Student: A tyrosine sits on a helix in the middle of this site, near a phenylalanine and several acidic side chains. The target is a Leminorella toxin, or possibly one domain of it, and the binder is a 67-residue minibinder.

Target: MYKLSHLAAIDFASIYEYTLTAFGAAQADDYTNALENILGSIVQSPFIGRAYPDIHQEIRRVDYRHHAIFYRIRKNDVFVLRILHQQMEPLIHFSAEE

Starting binder: DELSDEELRDMSYVDLIRLFQRKVRRILRRGGSSARSREIISRVIRDLPRIVDDNGEIDPEILRRIV

Computed backbone of the complex, before any changes:
């Protein structure tokens, strides 16, 4: 199973709202369903994400279309840390987690 | 009230996402793109992170209040 951090839940909600506003409900549903499917694939194969040691050795990254999913593997789940647009600087957005 | 407390507590992230998508679709069907509908939709969307705690657990009490 996977779980979203509070910040990842904010990221997900922001993606939905943006896509809804820009492209409408069908597109927003389709894109967020696809993101959820990618999260499910990560649960099945947690090591498919590449290591992203620039932030921390435990952090892995998977890209889907315009977004990067940052997660770590916990004992009993996959913990999604952020879902950031690919043009964002990850180090800046992770520093807010201090 | 379609869901019991235990069903809310056992709700997956897939179920939660589907619930929010259905709420938004319902608002659009009833009120279209009106300013009131957009305000309500924005609040529904922003409720999603409020139900997730720092450990990624879904709070069923907050979820019930939103549903």
């Amino acid at each position: 199973m996977y779980k979203l951090s509070h910040l990842a839940a904010i990221d997900f909600a922001s993606i939905y709202e943006y896509t809804l506003t820009a492209f409408g409900a069908a597109q927003a549903d389709d894109y967020t369903n696809a993101l959820e499917n990618i999260l499910g694939s990560i649960v099945q194969s947690p090591f498919i994400g590449r290591a992203y040691p620039d932030i921390h050795q435990e952090i892995r990254r998977v890209d889907y279309r315009h977004h990067a999913i940052f997660y770590r593997i916990r004992k009993n789940d996959v913990f999604v840390l952020r879902i950031l647009h690919q043009q964002m600087e990850p180090l800046i957005h992770f520093s807010a987690e201090e | 009230d379609e869901l019991s407390d235990e069903e809310l507590r056992d709700m997956s992230y897939v179920d939660l996402i589907r619930l929010f998508q259905r709420k938004v679709r319902r608002i659009l069907r009833r009120g279209g793109s009106s300013a009131r509908s957009r305000e309500i939709i924005s609040r529904v969307i922003r409720d999603l992170p409020r139900i997730v705690d720092d450990n990624g657990e879904i709070d069923p009490e907050i979820l019930r209040r939103i549903v």

Where do they meet?

Tutor: The binder's second and third helices lie against the target's helical face, around that tyrosine, Tyr16, while a binder loop reaches target Lys3, His6 and Arg74. Every structure and binding effect here is computed, not measured. Each mutant is built on the best design so far, the incumbent, and judged against it.

Student: Take I17V with A35E. Binder Ile17 rests against target Phe12 and Glu36, while Ala35 has no lasting partner.

Tutor: This mutant ranks worse. Val17 keeps Phe12 but loses Glu36, Glu35 finds no partner, and binder Tyr13 loses its hold on target Tyr2, Lys3 and the Leu4 backbone. Either edit could be responsible.

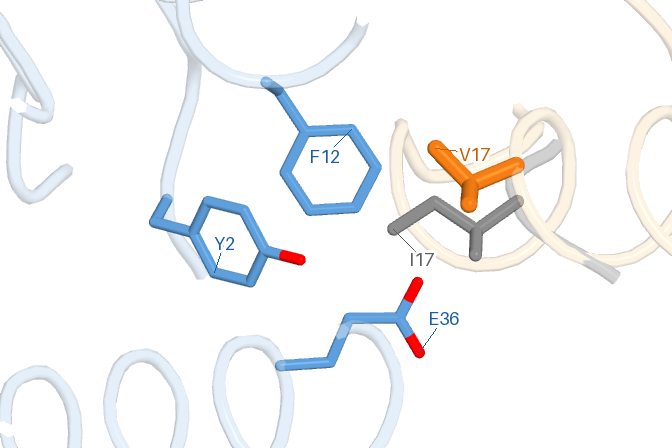
I17V near target Tyr2, Phe12 and Glu36, with the old side chain gray, the new one orange and target residues blue. Throughout, dashed lines are the polar contacts of just the one model drawn; the description keeps to bonds found in a majority of the models.

Student: What about Y13F and Q21R? Tyr13 lies against target Tyr2, Lys3 and Leu4, hydrogen bonding to the Leu4 backbone. Gln21 touches target Tyr16 and Asp29 and hydrogen bonds to Thr32 and Asn33.

Tutor: Predicted affinity rises, and this becomes the incumbent. Phe13 gives up the hydrogen bond but sits among Tyr2, Leu4 and Phe12. Arg21 keeps Tyr16, Asp29 and Thr32 and adds a salt bridge to Glu36. Both plausibly help, matching a nonpolar ring to a greasy patch and a positive charge to an acidic one.

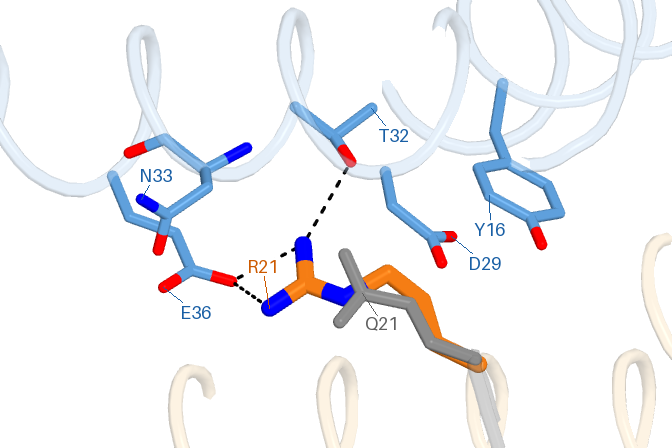
Q21R with target Tyr16, Asp29, Thr32, Asn33 and Glu36.

Student: Now V14P with I17V. Val14 touches target Tyr2, and Ile17 still meets Phe12 and Glu36.

Tutor: The pair outperforms the incumbent in silico and is carried forward. Pro14 and Val17 keep those partners, while binder Arg21 gains a salt bridge and a backbone hydrogen bond to target Asp29. Proline may steady the start of its helix, though neither edit is isolated. Evidently Val17 is acceptable in this setting.

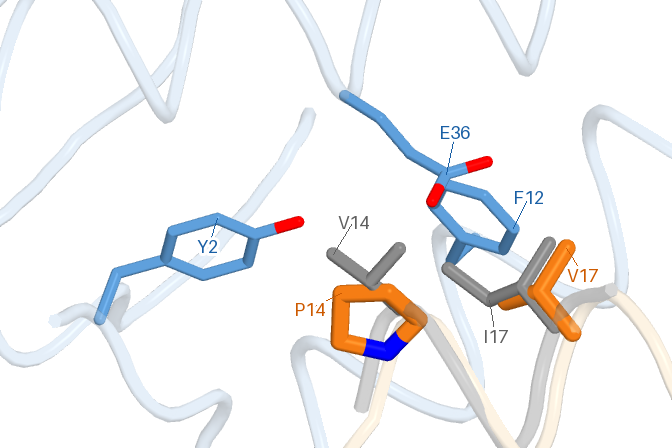
V14P and I17V beside target Tyr2, Phe12 and Glu36.

Student: And S42G? The serine, on the third helix, hydrogen bonds to target Glu17.

Tutor: The ranking is essentially unchanged, so the incumbent stays. Glycine only grazes Glu17. That bond probably adds little, perhaps because water can replace it.

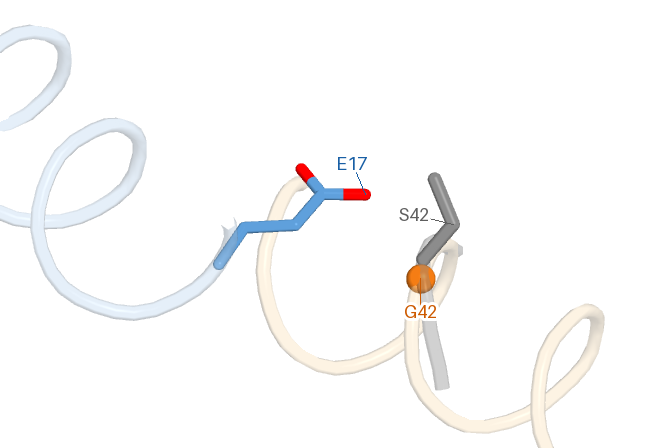
S42G opposite target Glu17.

Student: V17W puts a large ring where valine meets target Phe12 and Glu36. What happens?

Tutor: Predicted affinity holds level, and valine remains. Trp17 reaches Phe12 and Tyr16, but binder Arg21 trades its polar bonds to target Asp29 and Thr32 for one to Asn33. The gains and losses may cancel.

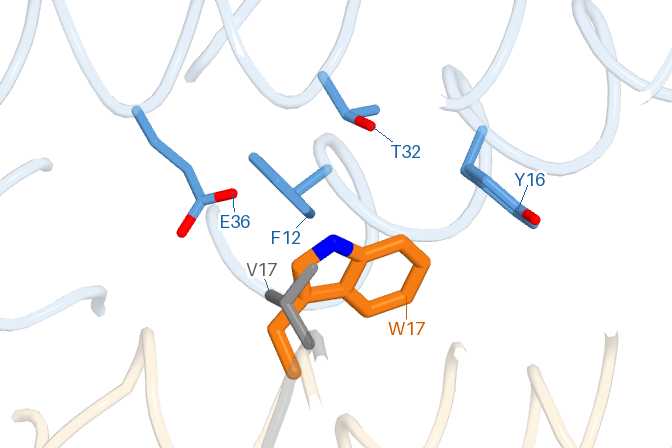
V17W with target Phe12, Tyr16, Thr32 and Glu36.

Student: Consider R21Q with V52G. Arg21 bridges target Asp29 and Glu36. Val52, in the loop, touches target Ala9 and bonds to His6 through its backbone.

Tutor: The modelled interface deteriorates sharply. Gln21 hydrogen bonds to Thr32 and Asn33 but cannot form salt bridges. Gly52 makes only faint contact, and binder Asp53 and Asn55 lose their backbone bonds to target His6 and Arg74. Lost charge and a floppier loop could both contribute.

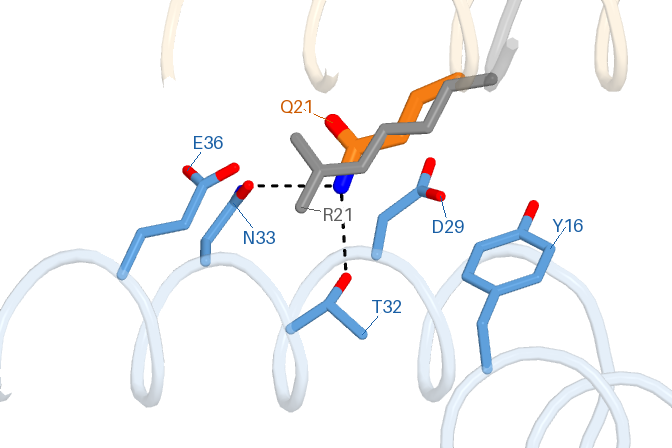
R21Q among target Tyr16, Asp29, Thr32, Asn33 and Glu36.

Student: How does E57R fare? Glu57 forms a salt bridge with target Lys3.

Tutor: It is predicted to bind more weakly. Arg57 hardly reaches Lys3. As a lone edit, it suggests that the lysine favors an opposite charge across from it.

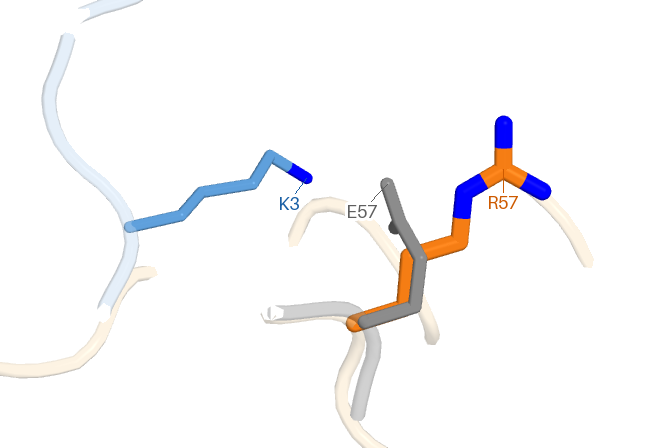
E57R facing target Lys3.

Student: Then L48A and D54Q. Leu48 only brushes target Ala9, and Asp54 brushes His6 and Phe79.

Tutor: The mutant underperforms in silico. Ala48 loses touch with the target, and Gln54 stays peripheral. Such faint contacts don't explain the drop; leucine may support the binder's own core.

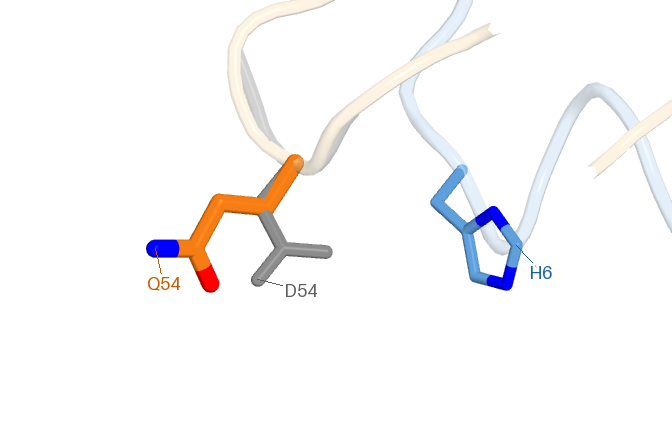
D54Q near target His6.

Student: S42T keeps a hydroxyl where serine bonds to target Glu17. Does it matter?

Tutor: It ranks about the same and is not adopted. Threonine scarcely meets Glu17, so, as with glycine, the hydrogen bond looks dispensable.

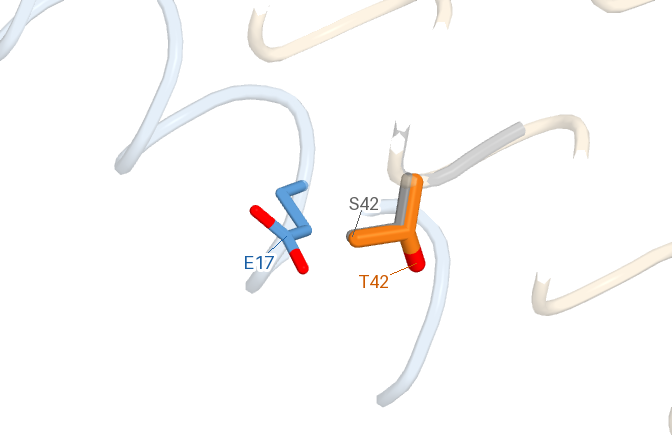
S42T beside target Glu17.

Student: What of R21Y with V24E? Arg21 engages target Asp29, Thr32 and Glu36, and Val24 lightly touches Tyr16 and Leu20.

Tutor: Predicted affinity falls steeply. Tyr21 lies against Tyr16, Leu20 and Ala25, abandoning the acidic patch, and Glu24 finds no partner. Binder Arg25 also loses its salt bridge to target Asp29. Removing a positive charge while adding a negative one probably suits this acidic face poorly.

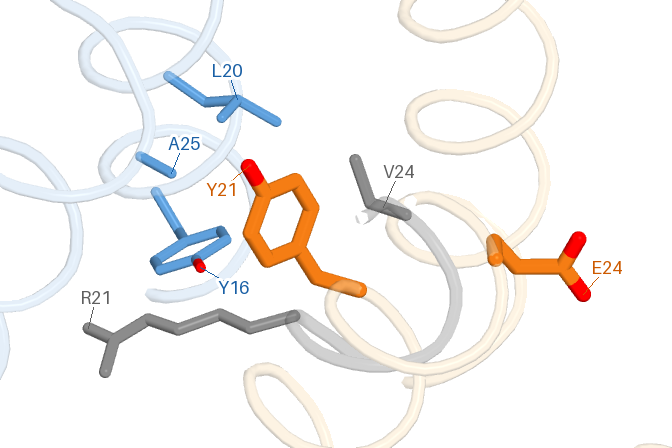
R21Y and V24E near target Tyr16, Leu20 and Ala25, with the old binder laid onto the new pose.

Student: Next are F13Y and P14H. Phe13 nestles against target Leu4 and Phe12, and Pro14 against Tyr2.

Tutor: This one ranks far worse. Tyr13 keeps its neighbors and adds Tyr2, while His14 leaves Tyr2 to hydrogen bond with Glu36. Binder Asp53 loses its backbone bond to target His6. Burying a hydroxyl could be costly, but the blame cannot be divided between the edits.

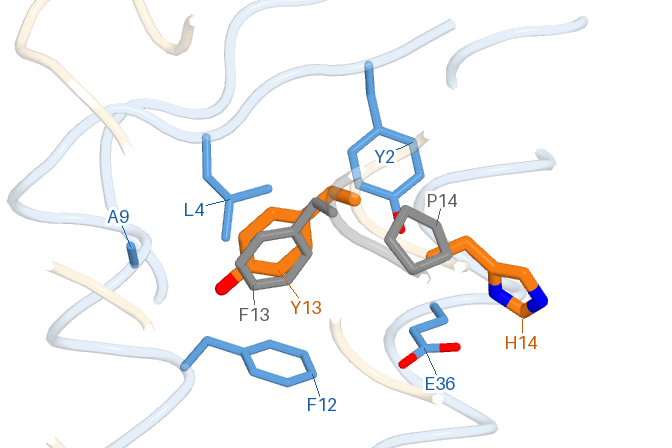
F13Y and P14H with target Tyr2, Leu4, Ala9, Phe12 and Glu36.

Student: And P14Y with G56K? Pro14 touches target Tyr2, while Gly56 skims Lys3, Leu4 and Phe79.

Tutor: The modelled interface deteriorates. Tyr14 turns to Glu36, Lys56 holds nothing, and binder Arg21 and Pro49 lose bonds to target Asp29 and His6, respectively. The ring may shift the helix, or lysine may strain the loop.

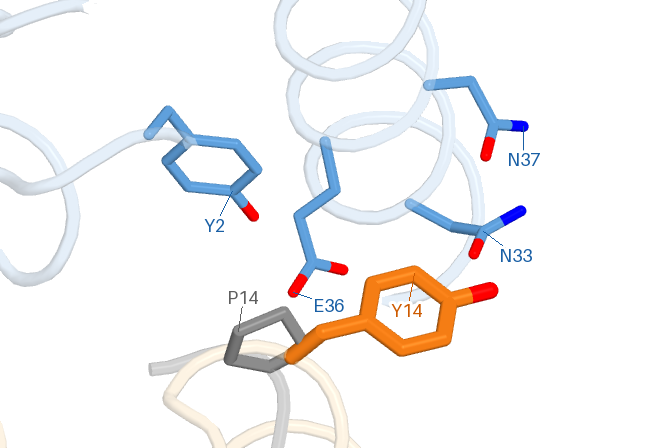
P14Y with target Tyr2, Asn33, Glu36 and Asn37.

Student: How about V24G and V52L? Val24 grazes target Tyr16 and Leu20, and Val52 sits at His6 and Ala9.

Tutor: The mutant underperforms severely in silico, and its placement is too uncertain for reading contacts. Glycine could destabilize the second helix, or leucine could crowd the loop's seat, but both are guesses.

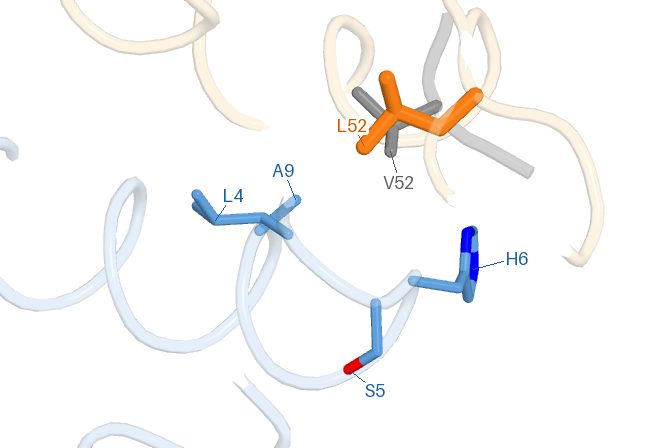
V52L near target Leu4, Ser5, His6 and Ala9.

Student: Take P49M with V52T. Both old residues bond to target His6 through their backbones and touch Ala9, and Pro49 also covers Ile10 and Ala13.

Tutor: Predicted binding is about equal, leaving the incumbent in place. Met49 lies along Ile10, Ala13 and Ser14 without the His6 bond. Thr52 keeps its own and adds bonds to the Leu4 and Ser5 backbones, perhaps offsetting binder Arg21's lost bonds to target Asp29. Threonine's valine-like branching may be why it fits.

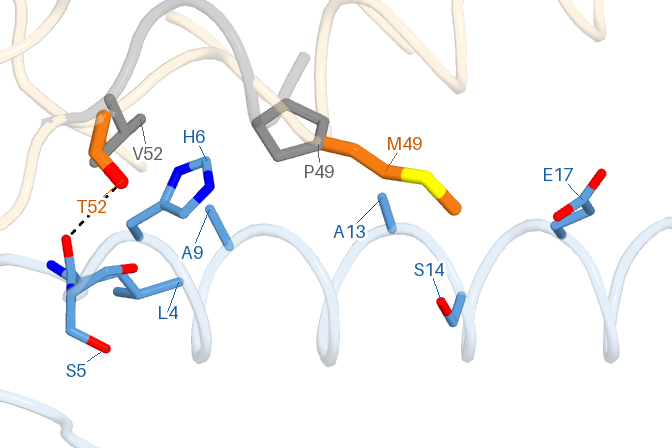
P49M and V52T along target Leu4, Ser5, His6, Ala9, Ala13, Ser14 and Glu17.

Student: What do R50H and E57A do? Arg50 just reaches target His6, and Glu57 pairs with Lys3.

Tutor: They are predicted to bind much more weakly. His50 remains marginal, and Ala57 loses Lys3 altogether. Together with E57R, this points to the salt bridge, although R50H may add to the damage.

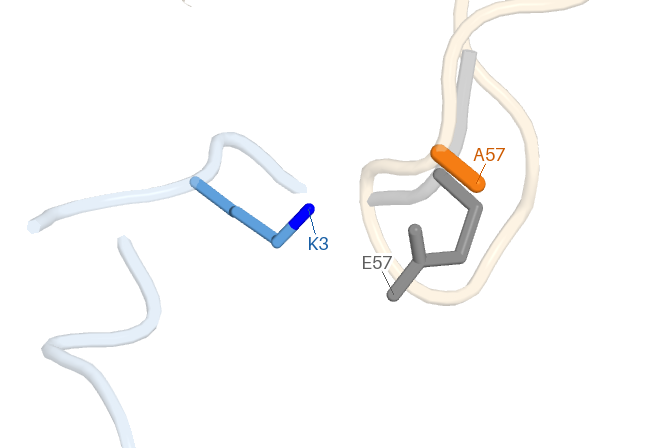
E57A opposite target Lys3.

Student: Suppose P14Y comes alone, replacing the proline against target Tyr2.

Tutor: The ranking hardly moves, and proline stays. Tyr14 leans on target Glu36, while binder Arg21 swaps its Glu36 salt bridge for a hydrogen bond to Asn33. This implicates G56K in the earlier pair, perhaps because the loop needs glycine's freedom to turn.

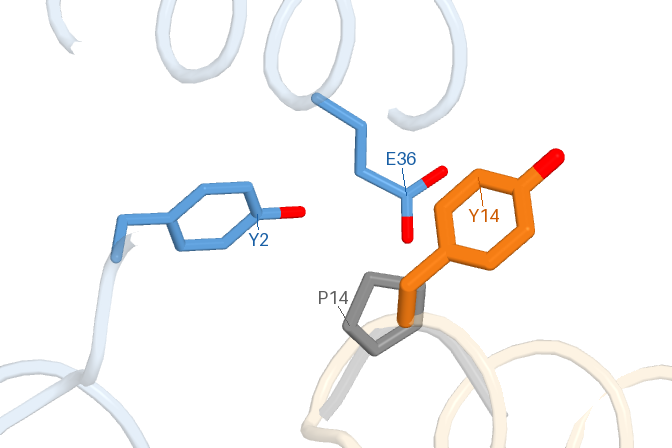
P14Y with target Tyr2 and Glu36.

Student: I45R changes an isoleucine lying across target Ala13, Tyr16 and Glu17. What follows?

Tutor: Predicted affinity plummets, and no dependable bound arrangement emerges. Although Glu17 offers an opposite charge, this spot probably needs a compact nonpolar group against the alanine and the tyrosine ring.

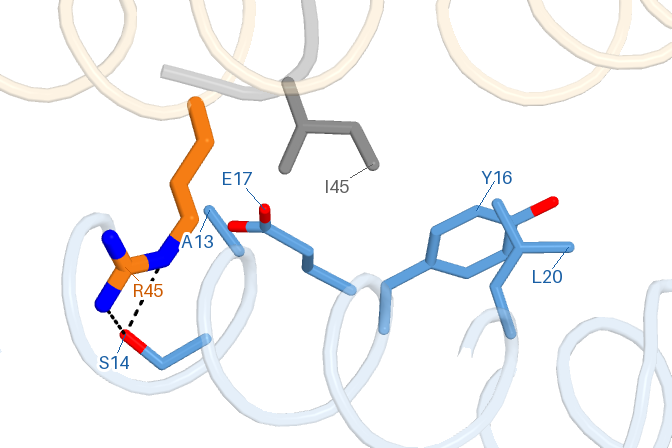
I45R near target Ala13, Ser14, Tyr16, Glu17 and Leu20.

Student: And L8I? Leu8, on the first helix, makes no sustained contact with the target.

Tutor: It ranks better and becomes the incumbent. Ile8 is also away from the target, so contacts don't explain the gain; it might adjust the binder's internal packing.

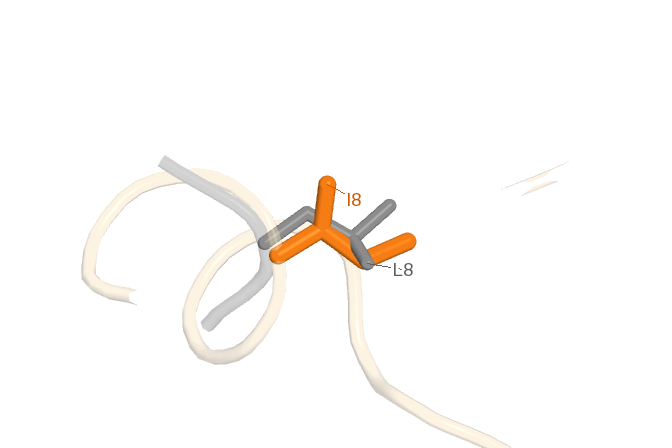
L8I, with no target residue close enough to be drawn.

Student: Which design comes out on top?

Tutor: The one carrying L8I, Y13F, V14P, I17V and Q21R. It ranks far better than the start, and its predicted interface is confident.

Final binder: DELSDEEIRDMSFPDLVRLFRRKVRRILRRGGSSARSREIISRVIRDLPRIVDDNGEIDPEILRRIV

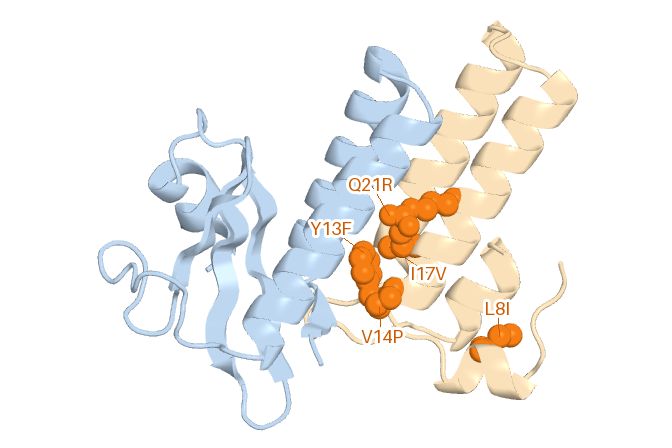
The whole final complex, with the target pale blue, the binder pale orange and side chains that differ from the start as orange spheres.

Student: So what does this target want from a binder?

Tutor: The predictions favor nonpolar cover flanked by matched charges. Binder Ile45 belongs against target Ala13 and Tyr16, with Val24 nearby, and Phe13 against target Leu4 and Phe12. Binder Arg21 and Arg25 suit the acidic patch of target Asp29 and Glu36, while binder Glu57 answers target Lys3. The loop favors a small branched residue at 52, glycine at 56, and backbone bonds to target His6 and Arg74. Binder position 42 is forgiving, and 14 and 17 can take an aromatic ring without gain.

Avoid arginine at 45 and removing the acid at 57. With less certainty, since these edits come in pairs, avoid losing Arg21, putting glycine or glutamate at 24, or putting glycine or leucine at 52.